Researcher: The target is the nucleoid occlusion factor SlmA from Shewanella sp.

Target sequence: MAVSPKINRREHILQCLAQMLETSPGQRITTAKLASEVGVSEAALYRHFPSKARMFEGLIEFIEESLLSRINIIMDDEKDTMRRCQLVLQLLLIFAERNPGISRVLNGDALLGENERLRSRISTLFAKIETQLKQILREKTLREGKGFNLDEAILANLLLAFAEGRIAQFVRSEFKLKPTQHFDEQWRFIQHQLLQS

Starting minibinder: LREAGRYAAAALEELKKDPSLVMPFLLVLYRFGRAIKRNAGDPEAEEMMEIWKSLDRRGWAIVPEQTKEMARRQ

Structure prediction before any mutation:
């Protein structure tokens, strides 16, 4: 695996972890194999992360910041309700598509057999995104005095479940069914249905 | 702070040459973002935030072409 001169050892460990998740489906990640992939001893690995669970936490922390910080930027830069929702969903789908190993973490199958708190952390991340979608929708209802064709909480759940489903298809198809495929047409249909009275 | 920004700009140039370097780019951008947060309130941090957004936007521009090409082959 190529090492960019711009990333540090901690970041290289996370990159290798994600790469192993992408290329070795169905195999457990061991600290010995990760250390070998990084090109260091296990002792050197443990200086950065005291356990495998902490290595996964480092990767999940990166995922959380990557998604949530960009959602915040969407909220700052885009004011149109439907455009905000479209961009949040596009972010999720593109991020997963460009990072197949991370998609296994988001899907949860990479965390089977690992400490349960890791799956809980992913569940919390998706709950935060769902709440953001709900708040985007409710802001329009409050501002305009009338709602959508579906309750905002139910709609937020529907939109997030759609994105999660596309990520699951990507992982299950061994990364062949791209999450972004058909999204423009699917979004146009969804948006049309939501804006009809 | 400026050094983190220079590293992020260099990572974008590497991504342009090799689109498979997505995660290295995102990791460097993540580190840059954290440095910006640690310096919140400093006028330089606001300037660097605009640079961060520009680098991120330019990185996403690389992704859409790959996605469109794959969709056309379906």
């Amino acid at each position: 695996m190529a090492v960019s001169p711009k990333i540090n050892r901690r970041e290289h460990i996370l990159q290798c972890l994600a790469q192993m998740l992408e290329t070795s489906p169905g195999q457990r990640i061991t600290t010995a194999k990760l250390a070998s992939e990084v090109g260091v001893s296990e002792a050197a690995l443990y200086r950065h992360f005291p356990s495998k669970a902490r290595m996964f936490e480092g990767l999940i922390e990166f995922i959380e910041e990557s998604l949530l910080s960009r959602i915040n930027i969407i909220m700052d830069d885009e004011k149109d309700t439907m455009r905000r929702c479209q961009l949040v969903l596009q972010l999720l789908l593109i991020f997963a598509e460009r990072n197949p190993g991370i998609s296994r973490v988001l899907n949860g199958d990479a965390l089977l057999g690992e400490n349960e708190r890791l799956r809980s952390r992913i569940s919390t991340l998706f709950a935060k995104i769902e709440t953001q979608l709900k708040q985007i929708l409710r802001e329009k209802t409050l501002r305009e005095g009338k709602g959508f064709n579906l309750d905002e909480a139910i709609l937020a759940n529907l939109l997030l479940a759609f994105a999660e489903g596309r990520i699951a298809q990507f992982v299950r198809s061994e990364f062949k069914l791209k999450p972004t495929q058909h999204f423009d047409e699917q979004w146009r249909f969804i948006q049309h249905q939501l804006l009809q009275s | 702070l400026r050094e983190a920004g220079r590293y992020a700009a260099a990572a974008l140039e590497e991504l342009k040459k090799d689109p498979s370097l997505v995660m290295p780019f995102l990791l460097v951008l993540y580190r840059f973002g954290r440095a910006i947060k640690r310096n919140a309130g400093d006028p330089e941090a606001e300037e660097m935030m605009e640079i961060w957004k520009s680098l991120d936007r330019r990185g996403w521009a690389i992704v859409p072409e790959q996605t469109k090409e794959m969709a056309r082959r379906q």

Modeller: All the structures and binding outcomes here are computed predictions, and none is a measurement.

Researcher: Is the binder variant V22W+W52F+D56E a gain, a loss or neutral for binding?

Modeller: A predicted loss, so the starting design stays. Binder W52 lay against target R70 and I73, whereas the smaller F52 only grazes target S69. E56 keeps the salt bridge to target R70, and W22 still meets target R98. The binder shifts, and its M23 loses target F62 and I102.

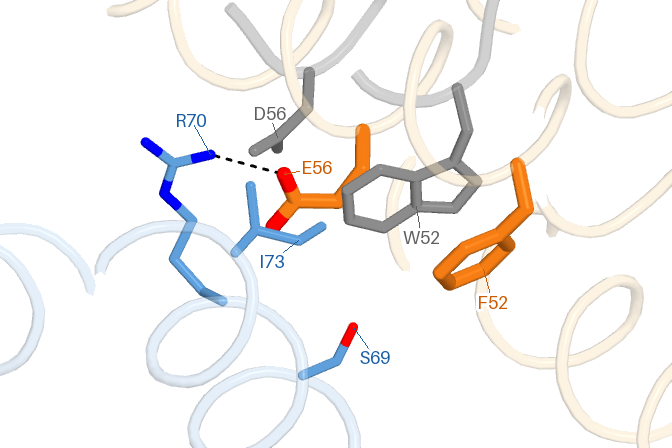
D56E and W52F beside target S69, R70 and I73, with old side chains gray, new ones orange and target residues blue. In every panel, a dashed line is a polar contact in that particular model; only those that persist from model to model count as bonds in the text.

Researcher: Before I order V22W+K53M, does it hurt binding?

Modeller: Yes, predicted binding suffers. M53 still touches target I73 but has no charge to pair with target D77, and W22 only skims target R98. The binder again shifts, taking its M23 off target F62 and I102. Both variants share V22W, so bulk there is a suspect, though it is not isolated.

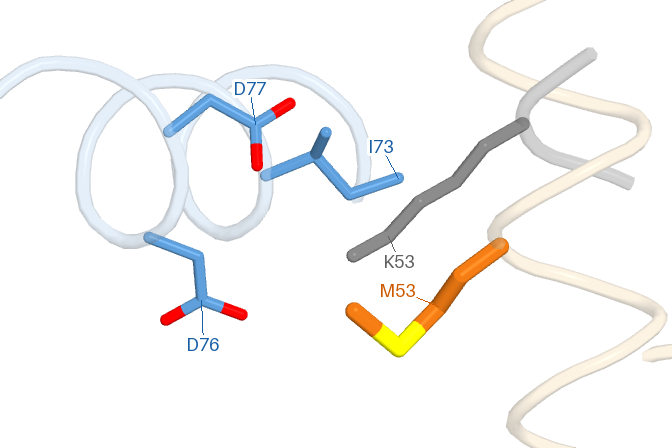
K53M with target I73, D76 and D77.

Researcher: Is K37R+P43D better, worse or the same as the best design so far?

Modeller: About the same in the prediction, so neither mutation is kept. Arginine preserves the positive charge and salt bridge that binder K37 offered target E65. Binder position 43 has no lasting target contact as either residue.

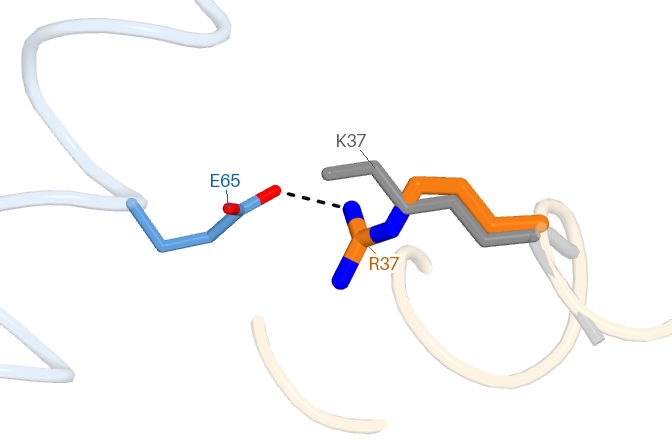
K37R with target E65.

Researcher: In your view, is E14Y+P24K a gain or a loss?

Modeller: Seemingly a large loss, and the prediction cannot place the binder reliably. Binder P24 rested on target Q15, while E14 only brushed target S4 and P5. A long, charged lysine may fit poorly where the compact proline sat, but there are no trustworthy new contacts to show which mutation is responsible.

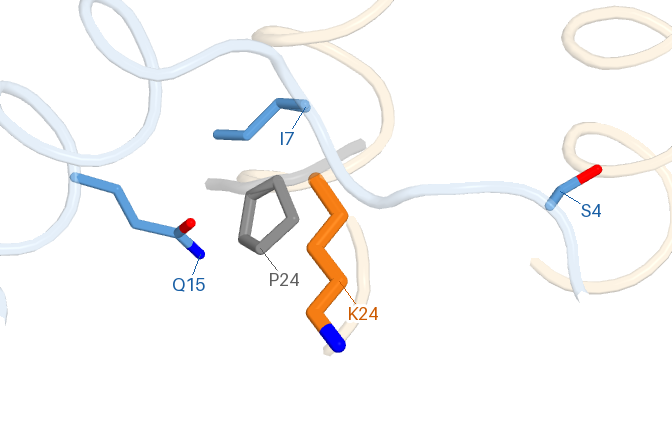
P24K with target S4, I7 and Q15.

Researcher: How would you label M23L+W52F: gain, loss or neutral?

Modeller: A predicted gain, making this the best design so far. Binder M23 reached target L14, Q15, A18, F62 and I102; the shorter, branched L23 keeps Q15 and F62. F52 makes only glancing contact. The binder settles differently, losing the salt bridge from its K53 to target D77 but hydrogen bonding to target R98 through its P19 backbone. That new seating may explain the gain, though neither mutation can take sole credit.

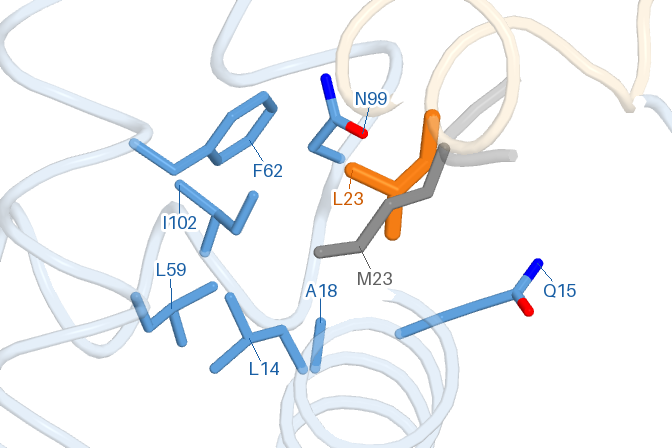
M23L among target L14, Q15, A18, F62 and I102.

Researcher: Would adding A10E+V63I to that design hurt binding?

Modeller: No, it is predicted to help, and both mutations carry forward. I63 keeps valine's backbone hydrogen bond to target R98, and E10 lightly touches target K6, where its negative charge may suit. Elsewhere, binder Y30 gains a hydrogen bond to target E61, and binder R34 replaces R31 in pairing with target E11. The benefit could be indirect.

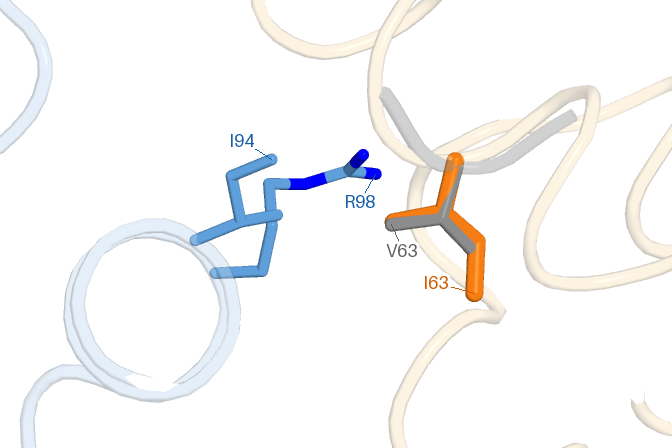
V63I with target I94 and R98.

Researcher: How does P19Q+Y30D+R57H compare with the best design so far?

Modeller: Far worse, by prediction. Binder Y30 lay across target E61, F62 and E65; D30 still meets F62 but puts a negative charge near E65, which probably repels it. H57 loses arginine's contact with target I73 and salt bridge to D77, and Q19 loses the backbone bond to target R98. The binder shifts, and any of these changes could contribute.

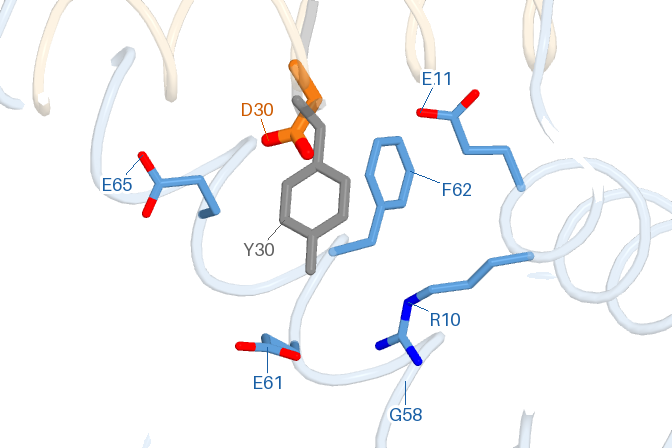
Y30D with target E61, F62 and E65.

Researcher: Would you call Y7L+P24T a gain or a loss?

Modeller: Seemingly neither; the prediction is a wash, and the pair is not kept. Binder P24 touched target I7, while the hydroxyl-bearing T24 hydrogen bonds to target Q15. L7 keeps tyrosine's contact with target K6 and adds P5. Binder Y30 loses its bond to target E61, which may offset these additions.

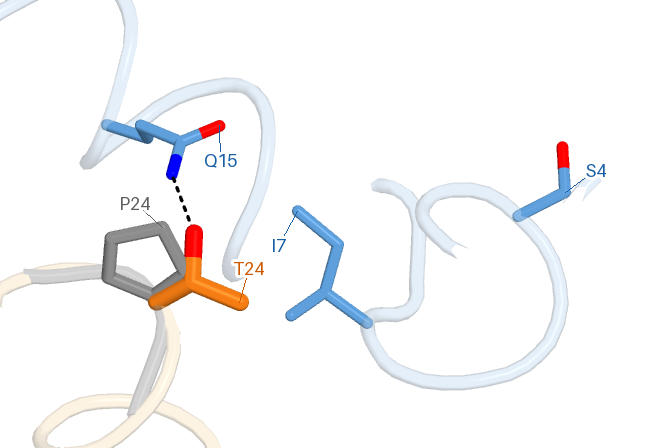
P24T with target S4, I7 and Q15.

Researcher: Gain, loss or neutral for P24T+D56N+P64E?

Modeller: A slight predicted gain, and it becomes the best design so far. T24 again hydrogen bonds to target Q15. The neutral N56 trades a salt bridge with target R70 for a hydrogen bond and stays against target I73, while E64 touches target I94 as proline did. The small benefit belongs to the combination.

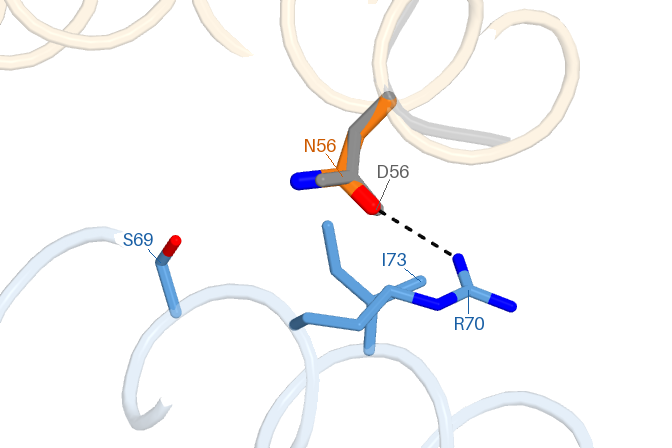
D56N with target S69, R70 and I73.

Researcher: Before L23M+M70Q goes on the order sheet, does it hurt binding?

Modeller: No, it is modelled as essentially neutral, so binder L23 and M70 stay. Methionine at 23 extends to target A18 and I102, while Q70 mostly lets go of target R98. These effects might cancel, or both might be small.

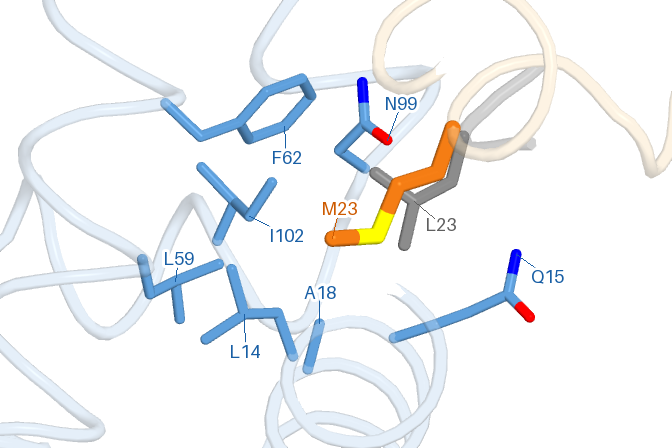
L23M among target Q15, A18, F62 and I102.

Researcher: Is T24L+K37H+M70K better, worse or the same?

Modeller: About the same as computed, so it is set aside. L24 swaps the hydrogen bond to target Q15 for contact with target S4 and I7. H37 gives up the salt bridge to target E65, and K70 leaves target R98. Those interactions appear dispensable, although new contacts from binder R31 and R34 to target N8 and R10 may compensate.

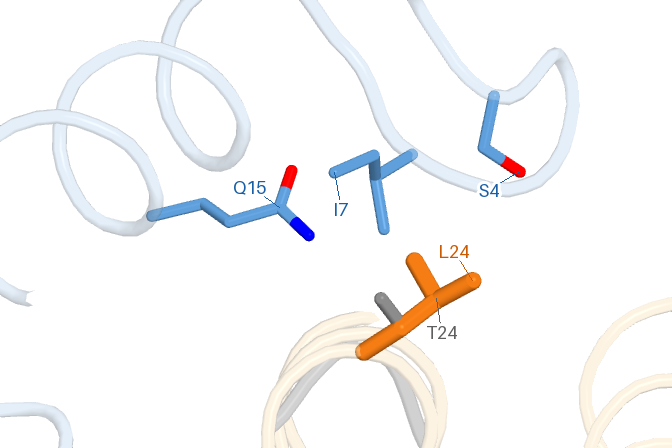
T24L with target S4, I7 and Q15.

Researcher: Do you see V28Y+T67E as a gain or a loss?

Modeller: Apparently neither, going by the prediction, and it is not kept. Y28 retains valine's contacts with target K6 and I7 and adds hydrogen bonds to their backbone. E67 replaces a hydrogen bond to target R98 with a salt bridge, but also sits near the negative target E97, so repulsion may offset attraction.

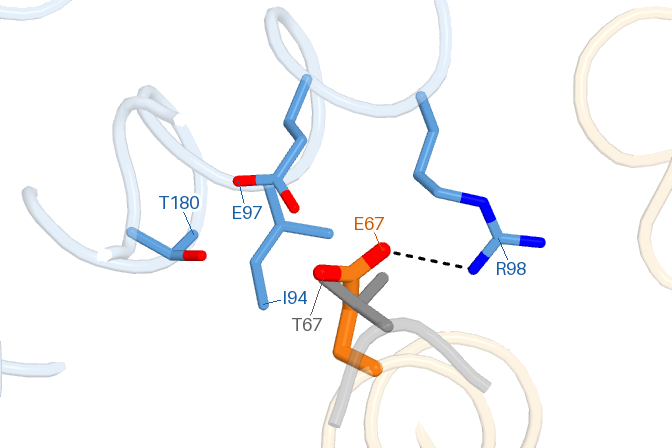
T67E with target I94, E97 and R98.

Researcher: Which label fits L26V+Y30L+R57G: gain, loss or neutral?

Modeller: A large predicted loss. The shorter V26 keeps target F62 but no longer reaches F95. L30 still meets target F62 and E65, without tyrosine's broad ring, and G57 has no side chain to hold target I73 and D77. Binder Y30 and R57 were also replaced together in an earlier large loss, suggesting that at least one of them matters greatly.

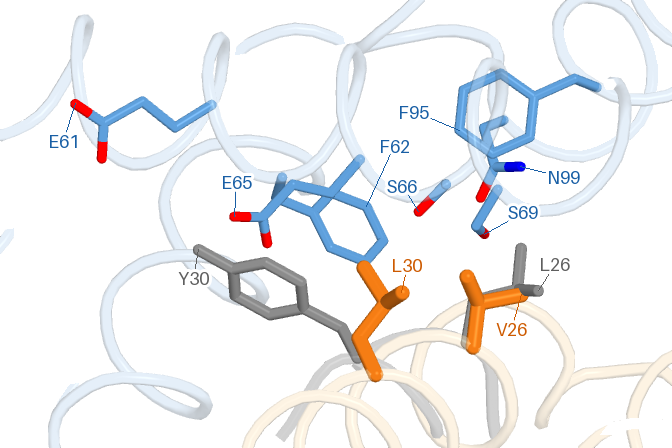
Y30L and L26V with target E61, F62, E65 and F95.

Researcher: If I order Y7D+A11M+V22P, should I expect binding to suffer?

Modeller: No, it is predicted to be essentially neutral, and the best design so far stands. D7 keeps tyrosine's contact with target K6 but loses P5, and M11 meets that lysine more fully than alanine did. P22 rests on target R98 like valine, consistent with a compact residue being enough there.

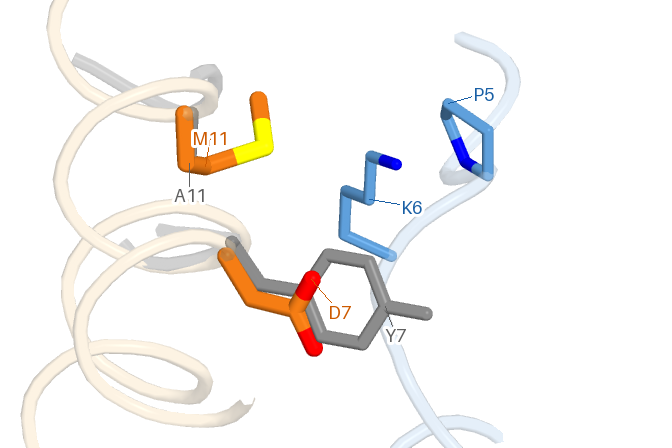
Y7D and A11M with target P5 and K6.

Researcher: Is Y7I+N56D better than the best design so far, worse or the same?

Modeller: About the same in modelled binding, so nothing changes. I7 holds on to target K6 and drops P5. D56 restores the salt bridge to target R70 in place of the hydrogen bond, suggesting that this arginine accepts either a charged or a neutral polar partner.

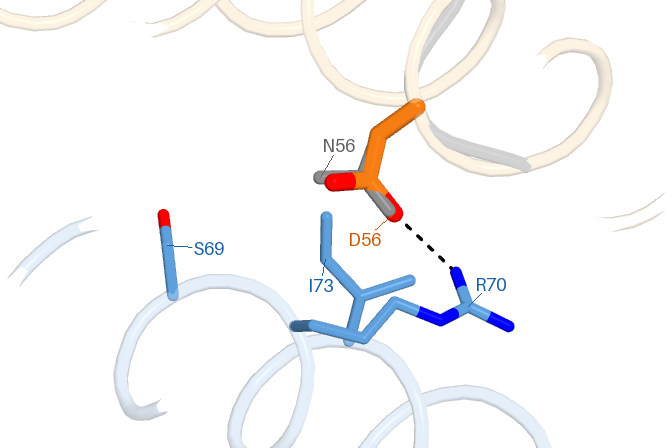
N56D with target S69, R70 and I73.

Researcher: Does Y7I+L26M look like a gain or a loss?

Modeller: A predicted wash, and it is not carried forward. M26 spans target F62 and F95 just as leucine did, as suits a hydrophobic side chain of similar size. I7 only brushes target P5 and K6, so tyrosine's fuller contact there seems to add little.

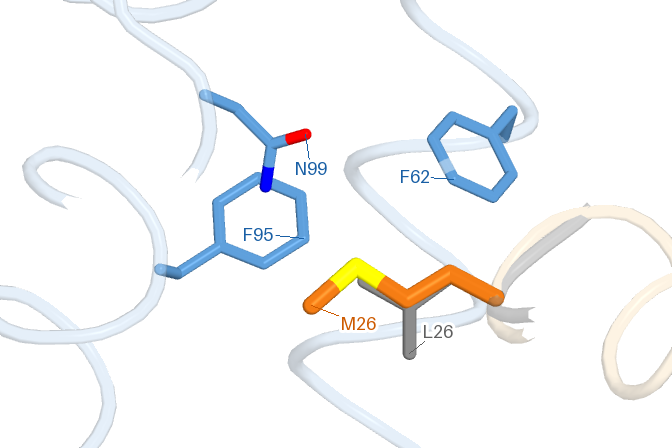
L26M with target F62, F95 and N99.

Researcher: Is A11K+K68R a gain, a loss or neutral?

Modeller: Neutral in the prediction, and neither is kept. Binder A11 scarcely reached target K6, and K11 makes no stable contact. Binder position 68 stays clear of the target as lysine or arginine, so little is apparently at stake.

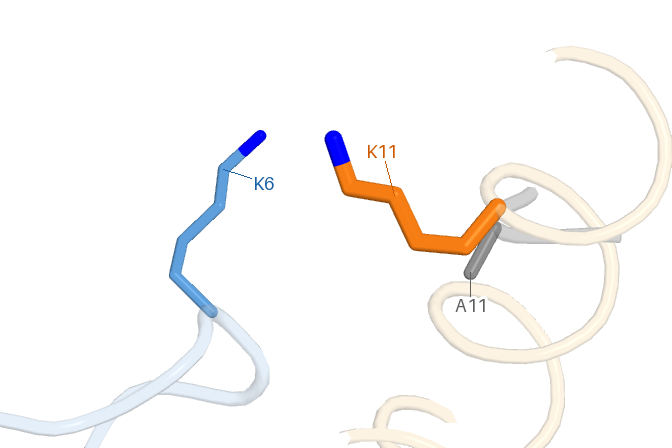
A11K with target K6.

Researcher: Before I order E14R+P19D, does it cost any binding?

Modeller: No, computed binding is essentially unchanged, and the pair is left out. Binder E14 grazed target K6, whereas R14 hydrogen bonds to target S4 and the V3 backbone and lies against target P5. D19 retains proline's backbone bond to target R98. Extra contacts with the target's N-terminal stretch may be worth little if it is flexible.

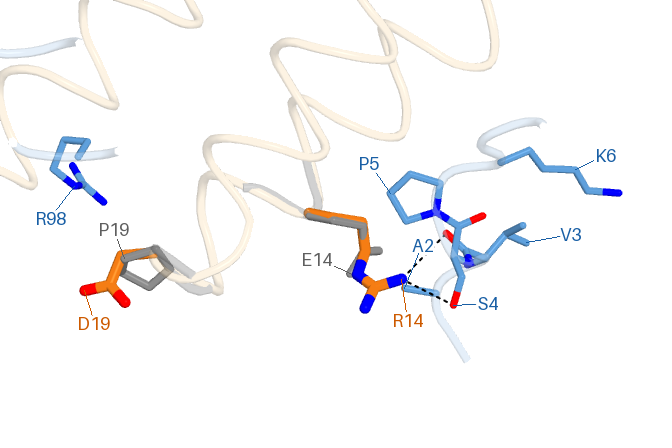
E14R and P19D with target V3, S4, P5 and R98.

Researcher: Which design is best overall?

Modeller: The one carrying A10E+M23L+P24T+W52F+D56N+V63I+P64E, which is predicted to bind far better than the start and has a confidently modelled interface.

Its sequence: LREAGRYAAEALEELKKDPSLVLTFLLVLYRFGRAIKRNAGDPEAEEMMEIFKSLNRRGWAIIEEQTKEMARRQ

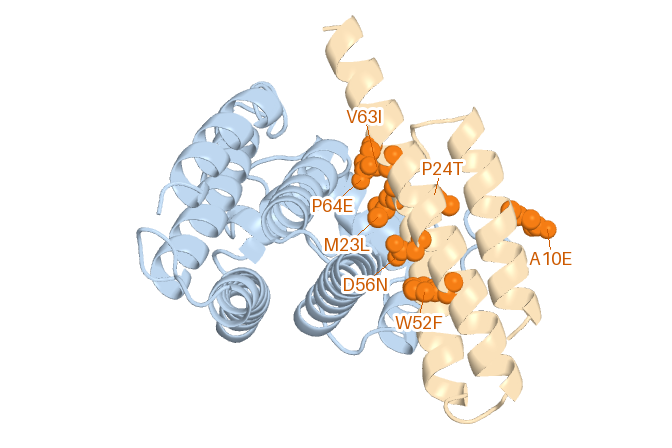
The whole final complex, with the target pale blue, the binder pale orange and side chains that differ from the start as orange spheres.

Researcher: What does this target want from a binder?

Modeller: The predictions favor a hydrophobic centre with polar edges, supplied by the binder's second and third helices. On the second, L23, L26, L27 and Y30 gather around target F62. Leucine or methionine serves at 23 and 26, with 26 long enough to reach target F95, and tyrosine is favored at 30. Beside them, binder T24 bonds to target Q15, though leucine is tolerated.

On the third helix, binder W60 lies against target R70, L91 and F95, although no variant tests it. Binder R57 offers both a long chain for target I73 and a positive charge for D77, and asparagine or aspartate at 56 suits target R70. Target R98 is held by the backbones of binder P19 and I63 and by hydrogen bonds from binder Q66 and T67.

The predictions argue against replacing binder Y30 and R57 together, and against tryptophan at 22 or lysine at 24, though each warning comes from combined mutations. Further contacts with the target's N-terminal stretch bring little predicted benefit, so preserving the contacts around target F62, F95 and I73 comes first.